Reshaping a minibinder for a Geomicrobium antirestriction protein

A phenylalanine sits amid a helical patch on the antirestriction protein of Geomicrobium sp. JCM 19055, with leucines and valines for neighbors and acidic residues nearby. This patch was the target site for a 93-residue minibinder. All structures and binding outcomes described here came from computational prediction, not from measurement.

Target sequence: MLQSNQELGDFNILVDCCDELEDAVKLFEEGNYLIHEASTDEELGHSLMEARGYLDHLPEEVTYCFDYDDYGFQEQCNGLFYKGSEHYIEVI

Starting binder: SPNVSLDDVLNKVKNATPDEAIAIIKDAVLKGMTSKDFIVVLMGMIMNGMKITEEQGDEIVDLFKLQKKLQPGEPGDKGTVDDVKYLVSRLIN

Modelled complex:
């Protein structure tokens, strides 16, 4: 379980990002989401790489040269995301 | 002025009766509560298991319409009357 009454902070963000309120309510209740602190596809790409553990043991020159913008964009094409001003919601 | 703290409203509503919750929400709306915060408070009421009558639900919908009149520069991109009716139906059922 990923929420309590004190965790309505997630719902606040889900309402902001989702197109329909019913989607925000379903995601919040089911907990099948991850919130990425990102305002751009590049920031999303970094957040995804970090969340998936891909950055933990790579050399700095690999992580520095990685195309985070393309990764963020491509993952949105291959998955279900909602975008707000400062967040992306990944449906998992 | 948005001197209305979402956390303060949520805390007050947490232990409130339905009529007390409506009064708390009305006071918050008059003090500048946003449409988004209105929606979040309703979700909090649902999470707390509050049950309301249809008449109390109509009062809440009317308070949202009042919120929209008081904040006309925020067209309902995150909260419509239909959204509030949906949440109210969850509180009735």
């Amino acid at each position: 379980m990923l929420q309590s009454n004190q965790e309505l902070g997630d719902f606040n963000i889900l309402v902001d990002c989702c197109d329909e309120l019913e989607d925000a309510v379903k995601l919040f209740e089911e907990g099948n989401y991850l919130i990425h602190e990102a305002s751009t596809d590049e920031e999303l790409g970094h957040s995804l790489m970090e969340a998936r553990g891909y950055l933990d043991h790579l050399p700095e020159e690999v992580t520095y040269c990685f195309d985070y913008d393309d990764y963020g964009f491509q993952e949105q094409c291959n998955g279900l995301f909602y975008k707000g001003s400062e967040h992306y919601i990944e449906v998992i | 002025s948005p001197n209305v703290s979402l956390d303060d409203v949520l805390n007050k509503v947490k232990n409130a009766t339905p009529d007390e919750a409506i009064a708390i929400i009305k006071d918050a709306v008059l003090k500048g509560m946003t449409s988004k915060d209105f929606i979040v408070v309703l979700m909090g009421m649902i999470m707390n298991g509050m049950k309301i009558t249809e008449e109390q639900g109509d009062e809440i919908v009317d308070l949202f319409k009042l919120q929209k009149k008081l904040q006309p520069g925020e067209p309902g991109d995150k909260g419509t009357v239909d959204d509030v009716k949906y949440l109210v139906s969850r509180l009735i059922n």

At the start, the binder's third helix laid I39, V40 and M43 against that phenylalanine, target F11. M43 also reached target L8, V25, F28 and E29, while binder M47 met F28. Binder K36 made a hydrogen bond to target N12 and a salt bridge to D16. From the binder's fifth helix, D83 and L87 touched target L21, Y86 covered E22 and V25, and R90 paired with E29. Binder L10, in the first helix, and K78, in a loop, rested on target L8 and V15, respectively.

Each mutant carried one or more swaps in the binder and was compared with the current lead, the best design up to that point.

The first mutant, K36->L/I39->E/Y86->R/R90->Q, was predicted to bind far worse. It had no reliable placement on the target. The swaps removed the positive partners of target D16 and E29 and put charges where target F11 and V25 had been covered. Any of these changes could have contributed.

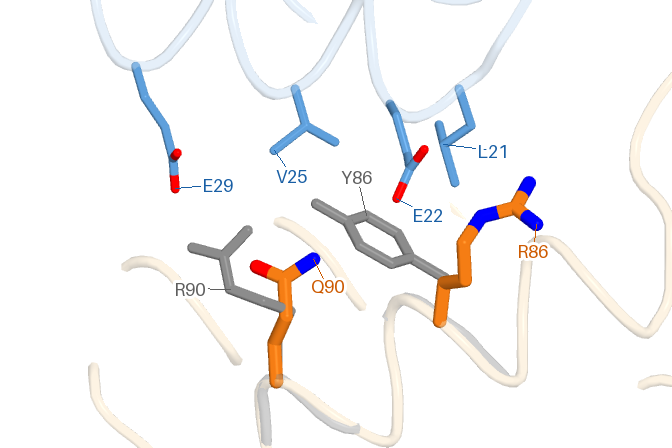
Y86->R and R90->Q overlaid on the earlier pose near target L21, E22, V25 and E29, with old side chains gray, new ones orange and target residues blue. Only one of the repeated predictions is pictured each time, with dashes for its possible hydrogen bonds; the text counts only contacts that most of the models share.

V13->L/M47->R/Y86->L was also a much poorer predicted binder, with no dependable pose. Binder V13 had made no lasting contact, so suspicion fell more on the arginine introduced beside target F28 and the ring removed from E22 and V25.

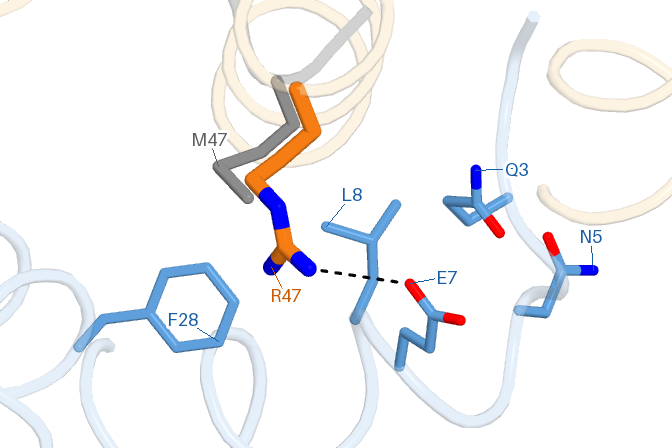
M47->R with target Q3, N5, E7, L8 and F28.

D83->I, in the fifth helix, was computed to be unfavorable. The aspartate had lain against target L21, whereas the isoleucine met E22 and V25 and the binder shifted. Binder Y86 traded target E22 for E29, while V40 lost target N12 and M43 lost E29. The branched hydrophobic side chain may have competed for surface that Y86 already covered.

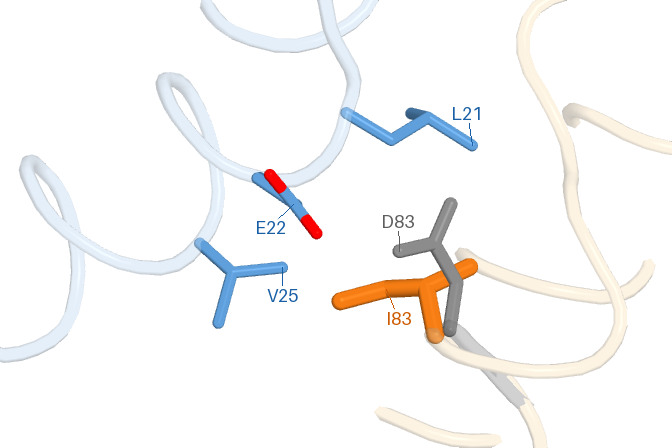
D83->I near target L21, E22 and V25, with the old binder overlaid on the new pose.

M43->Y, in the third helix, was predicted to bind better and became the current lead. Tyrosine kept the methionine's contacts with target L8, F11, V25, F28 and E29 and added a hydrogen bond to E29. It probably suited this spot because its ring could fill a hydrophobic hollow while its hydroxyl met the acidic rim. Elsewhere, binder K78 gained a hydrogen bond to the backbone of target C18, though I39 left target F11 and Y86 left E22.

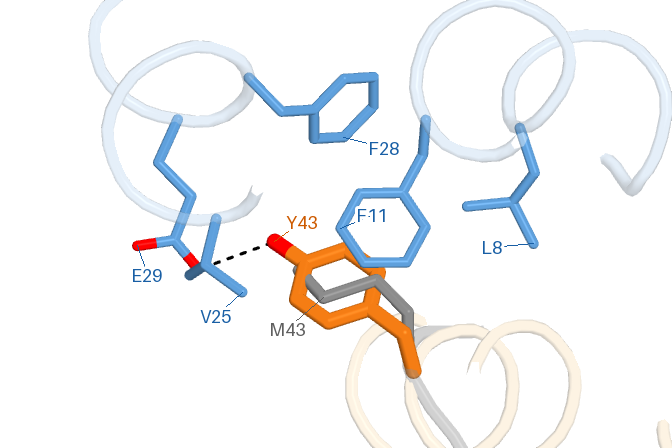
M43->Y among target L8, F11, V25, F28 and E29.

K14->R/V40->I/K51->T was superior by the score, and all three swaps were carried forward. Binder I40 touched target F11 and N12 as valine had, with an extra carbon to offer. R14 only grazed target N5, and loop residue 51 made no consistent contact. Binder K36, M47 and Y86 gained packing on target N12, L2 and E22, respectively. A snugger fit at position 40 was plausible, but that swap was not isolated.

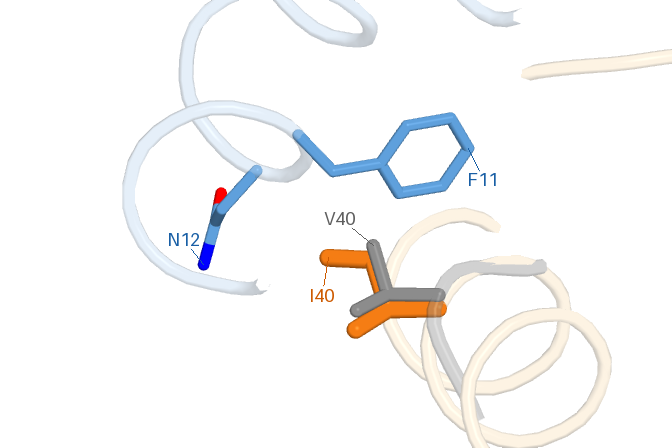
V40->I beside target F11 and N12.

M47->I left predicted binding about the same and was not kept. In the current lead this third-helix methionine lay on target L2, and isoleucine reached both L2 and L8. An added contact, then, did not guarantee a better design.

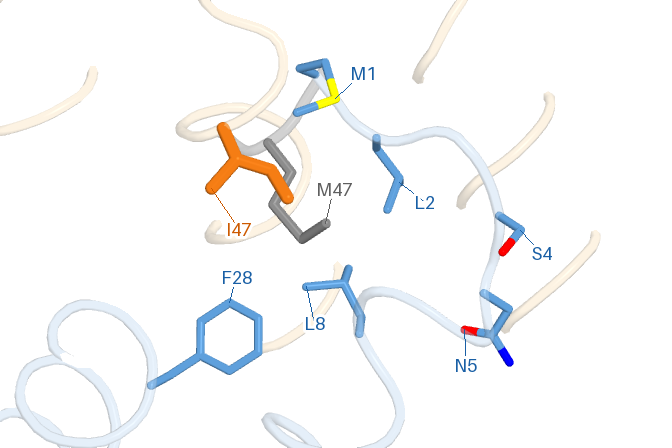
M47->I with target M1, L2, S4, N5, L8 and F28.

L87->N made a far poorer predicted binder. The fifth-helix leucine had sat against target L21, which asparagine hardly reached, and binder Y86 lost target E22. A polar amide is a poor partner for a leucine, so the likely cost was hydrophobic packing. This modest-looking contact appeared to matter a great deal.

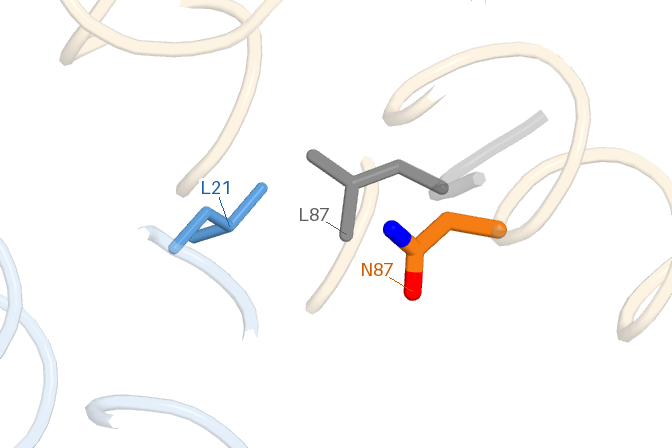
L87->N beside target L21.

K36->M was inferior by the score. Methionine still lay along the target, touching V15 and D16, but the lysine's hydrogen bond to N12 and salt bridge to D16 were gone. Binder M47 also lost target L2. Since the two side chains are similar in shape, the comparison suggested that lysine's charged tip was useful here.

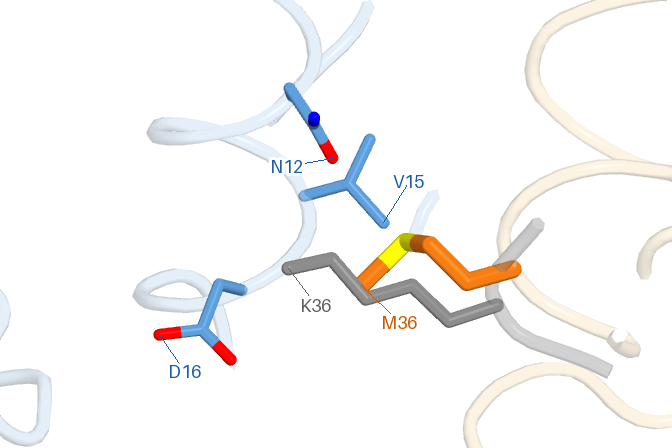
K36->M near target N12, V15 and D16.

L10->E/Y43->H/N48->P/D83->G was computed to be strongly unfavorable. No trustworthy complex emerged, leaving only general chemistry as a guide. Glutamate replaced a leucine that had covered target L8, histidine offered a smaller, more polar ring near F11, and proline and glycine both tend to destabilize helices.

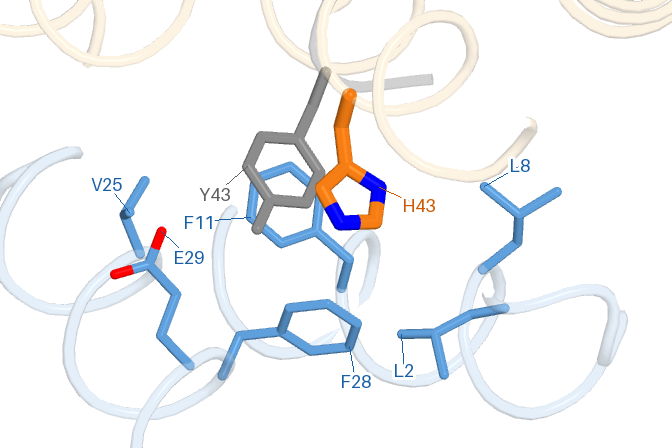
Y43->H with target L2, L8, F11, V25, F28 and E29.

R14->K/I40->V/Y43->M/S89->Y was predicted to bind much worse. Three of these swaps restored starting residues, and Y89 found no steady partner. Binder V40 and M43 still covered the patch around target F11, but the hydrogen bond from position 43 to target E29 disappeared. That agreed with the earlier gain from tyrosine, without assigning the whole loss to it.

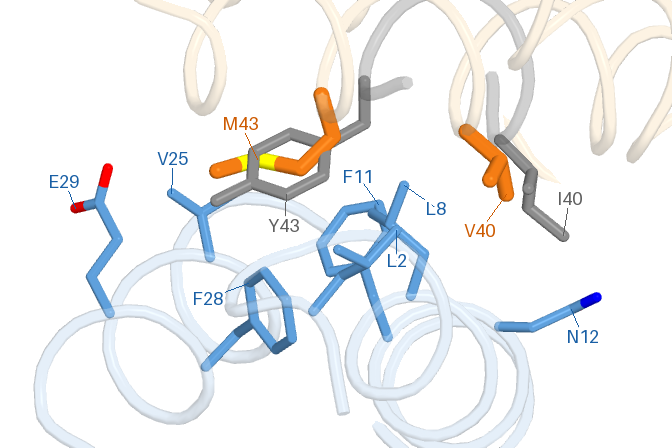
Y43->M and I40->V among target L8, F11, N12, V25, F28 and E29.

I39->E/I40->V/K78->E/R90->E was far inferior by the score, and its position on the target was uncertain. In the current lead, binder I39 touched target L21, K78 bonded to the backbone of V15, and R90 paired with E29. Glutamate suited none of those roles, and so much added negative charge probably repelled the acidic target.

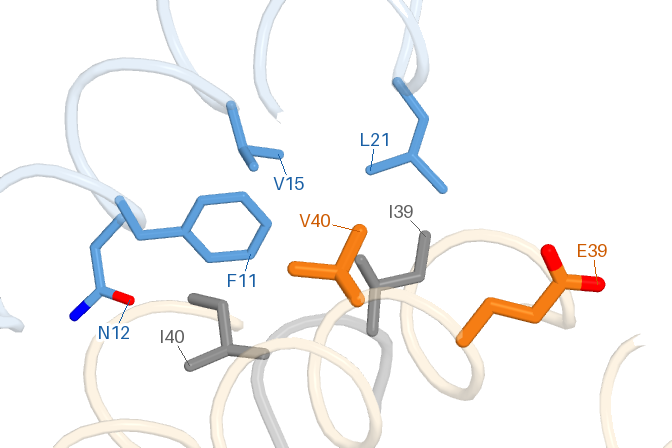
I40->V and I39->E near target F11, N12, V15 and L21.

L6->S/K36->T/Y43->L/L87->W gave a much poorer predicted binder that could not be placed with confidence. Binder L6 had only brushed target N12, but the other swaps removed the charge facing target D16, the hydroxyl facing E29 and the leucine fitted against L21. Their separate costs remained unknown.

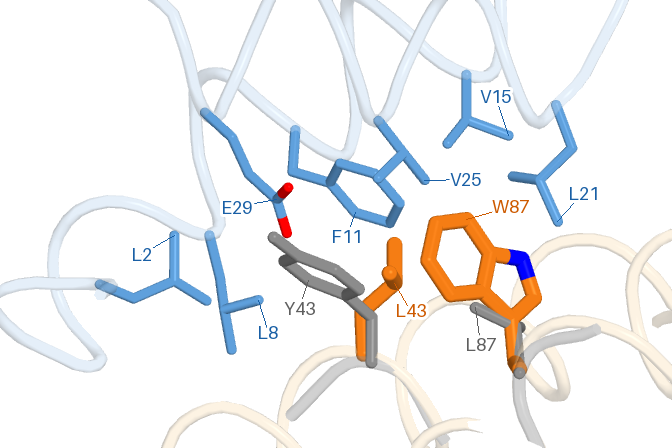
Y43->L and L87->W overlaid on the earlier pose near target L8, F11, V15, L21, V25 and E29.

For K36->Y/Y43->W/L87->S, the computed result was highly unfavorable. The binder moved, although Y36 still hydrogen-bonded to target N12. W43 kept target F11, V25 and F28 but lost L8 and E29, and S87 no longer held target L21. Tryptophan did not reproduce tyrosine's contacts in this setting, and the serine echoed the earlier polar swap at position 87.

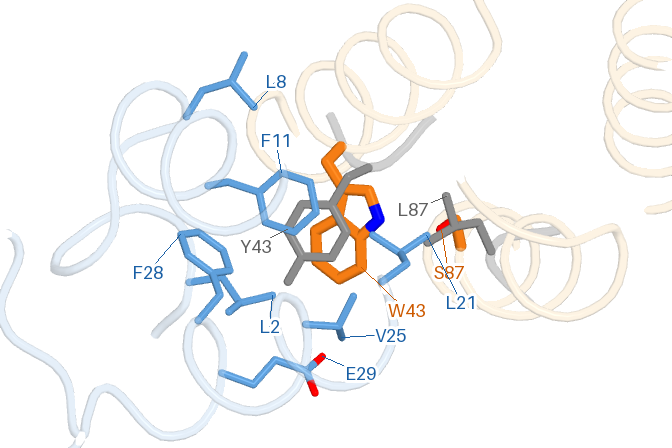
Y43->W and L87->S with target L8, F11, L21, V25, F28 and E29.

G44->S/M47->I/D83->N was roughly level by the score, so the current lead stayed. Binder S44 skimmed target L8 as glycine had, and I47 touched L8 in place of L2. N83 kept target L21 while removing a negative charge near E20, and binder K78 gained contact with target D19 and E20. Easing that apparent repulsion brought no net benefit in this combination.

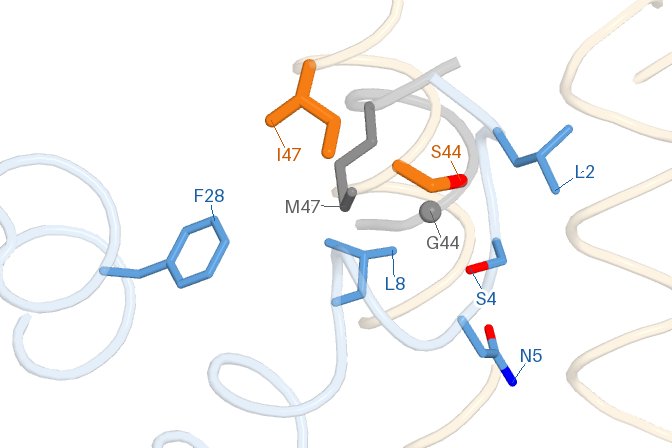
M47->I and G44->S near target L2, S4, N5, L8 and F28.

G44->A/V61->I/G79->L/S89->D was a better predicted binder and took over as the current lead. In the binder's loop, L79 settled on target V15, where glycine had offered no stable contact. A44 lightly touched target L2 and L8, and binder N48 gained packing on target M1. I61 and D89 had no regular partners on the target. The new cover on V15 was an appealing explanation, as was alanine's preference for helices, but the four swaps shared the credit.

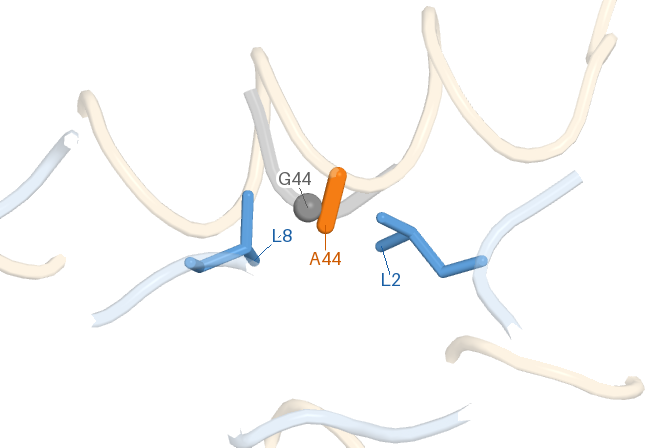
G44->A beside target L2 and L8.

Y43->R was predicted to bind far worse, and no convincing pose remained. Arginine might seem a natural partner for target E29, but the tyrosine had also lain among L8, F11, V25 and F28. Burying a charge in those hydrophobic surroundings probably cost more than a salt bridge could repay.

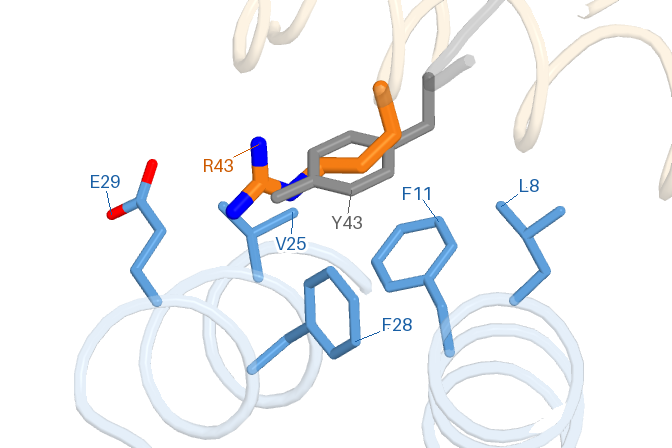
Y43->R among target L8, F11, V25, F28 and E29.

M47->L was computed to be about neutral and was not adopted. Leucine preserved both the packing on target L2 and a main-chain hydrogen bond with target M1, which needs no particular side chain. Together with the isoleucine result, this suggested that position 47 accepted several hydrophobic residues of similar size.

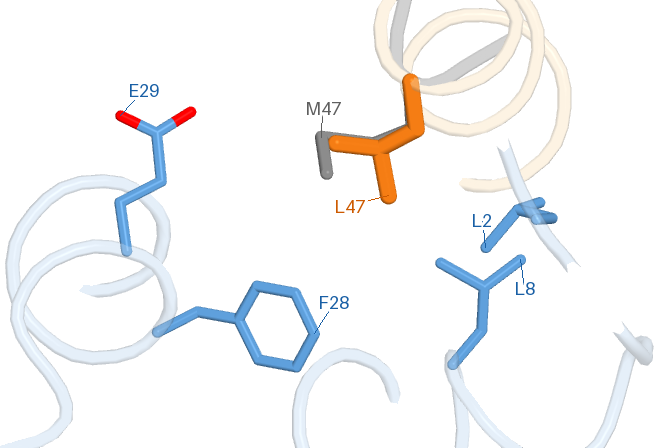
M47->L with target L2, L8, F28 and E29.

L10->V/K78->M/D83->F proved greatly inferior by the score and yielded no reliable complex. Binder K78 had been hydrogen-bonding to the backbone of target V15, D16 and C18, which a methionine side chain cannot do. Valine also shortened the side chain facing target N5 and L8, and phenylalanine added bulk beside L21, so there were several possible causes.

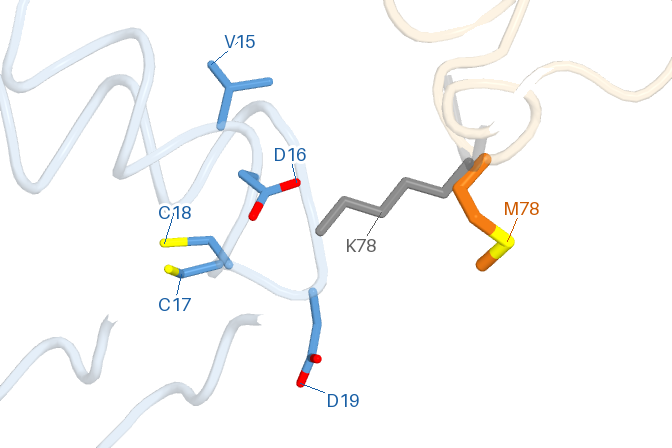
K78->M overlaid on the earlier pose near target V15, D16, C17, C18 and D19.

L10->M/K36->R/M47->E/Y86->M was a far poorer predicted binder. Binder M10 kept target N5 and L8, and R36 bonded to N12 and paired with D16. However, E47 exchanged target M1 and L2 for Q3 and lay close to the like-charged E29. M86 traded target V25 for L21, and binder R14 lost its bond to the backbone of target L2. Repulsion and a loosened hold on the target's N-terminus may have outweighed what was preserved.

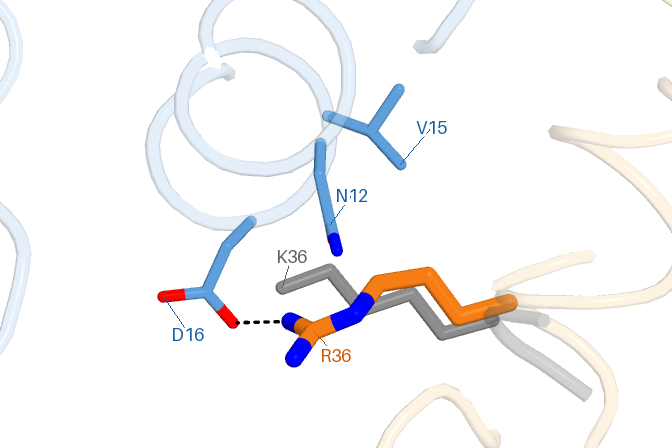
K36->R near target N12, V15 and D16.

The best design overall was the one carrying K14->R/V40->I/M43->Y/G44->A/K51->T/V61->I/G79->L/S89->D. It was predicted to bind far better than the starting binder, and its interface was modelled with confidence.

Final binder: SPNVSLDDVLNKVRNATPDEAIAIIKDAVLKGMTSKDFIIVLYAMIMNGMTITEEQGDEIIDLFKLQKKLQPGEPGDKLTVDDVKYLVDRLIN

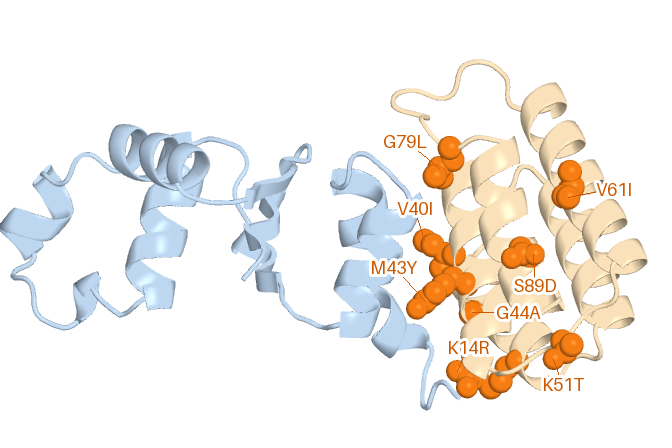
The whole final complex, with the target pale blue, the binder pale orange and side chains that differ from the start as orange spheres.

The predictions favored a binder that covered the target's hydrophobic patch and met its acidic edges with hydrogen bond donors. Single swaps gave the clearest evidence: tyrosine at binder position 43 to lie among target L8, F11, V25 and F28 while bonding to E29, leucine at 87 against target L21, and lysine at 36 beside target N12 and D16. At position 47, methionine, leucine and isoleucine served about equally against target L2.

Other preferences rested on combined swaps and the final model. Binder L10, I39, I40, L79 and Y86 extended the packing over target L8, L21, F11, V15 and V25, respectively. Binder K78 donated hydrogen bonds to the target backbone around D16, R90 paired with target E29, and N11, R14 and N48 engaged the target's N-terminal residues.

The predictions disfavored arginine at binder position 43, a small polar residue at 87, loss of the charged tip at 36 and a bulky hydrophobic residue at 83. With less certainty, because those swaps came in groups, they also argued against charged residues at 10, 39 and 47, and against acids at 78 and 90, where the binder faced an already acidic surface.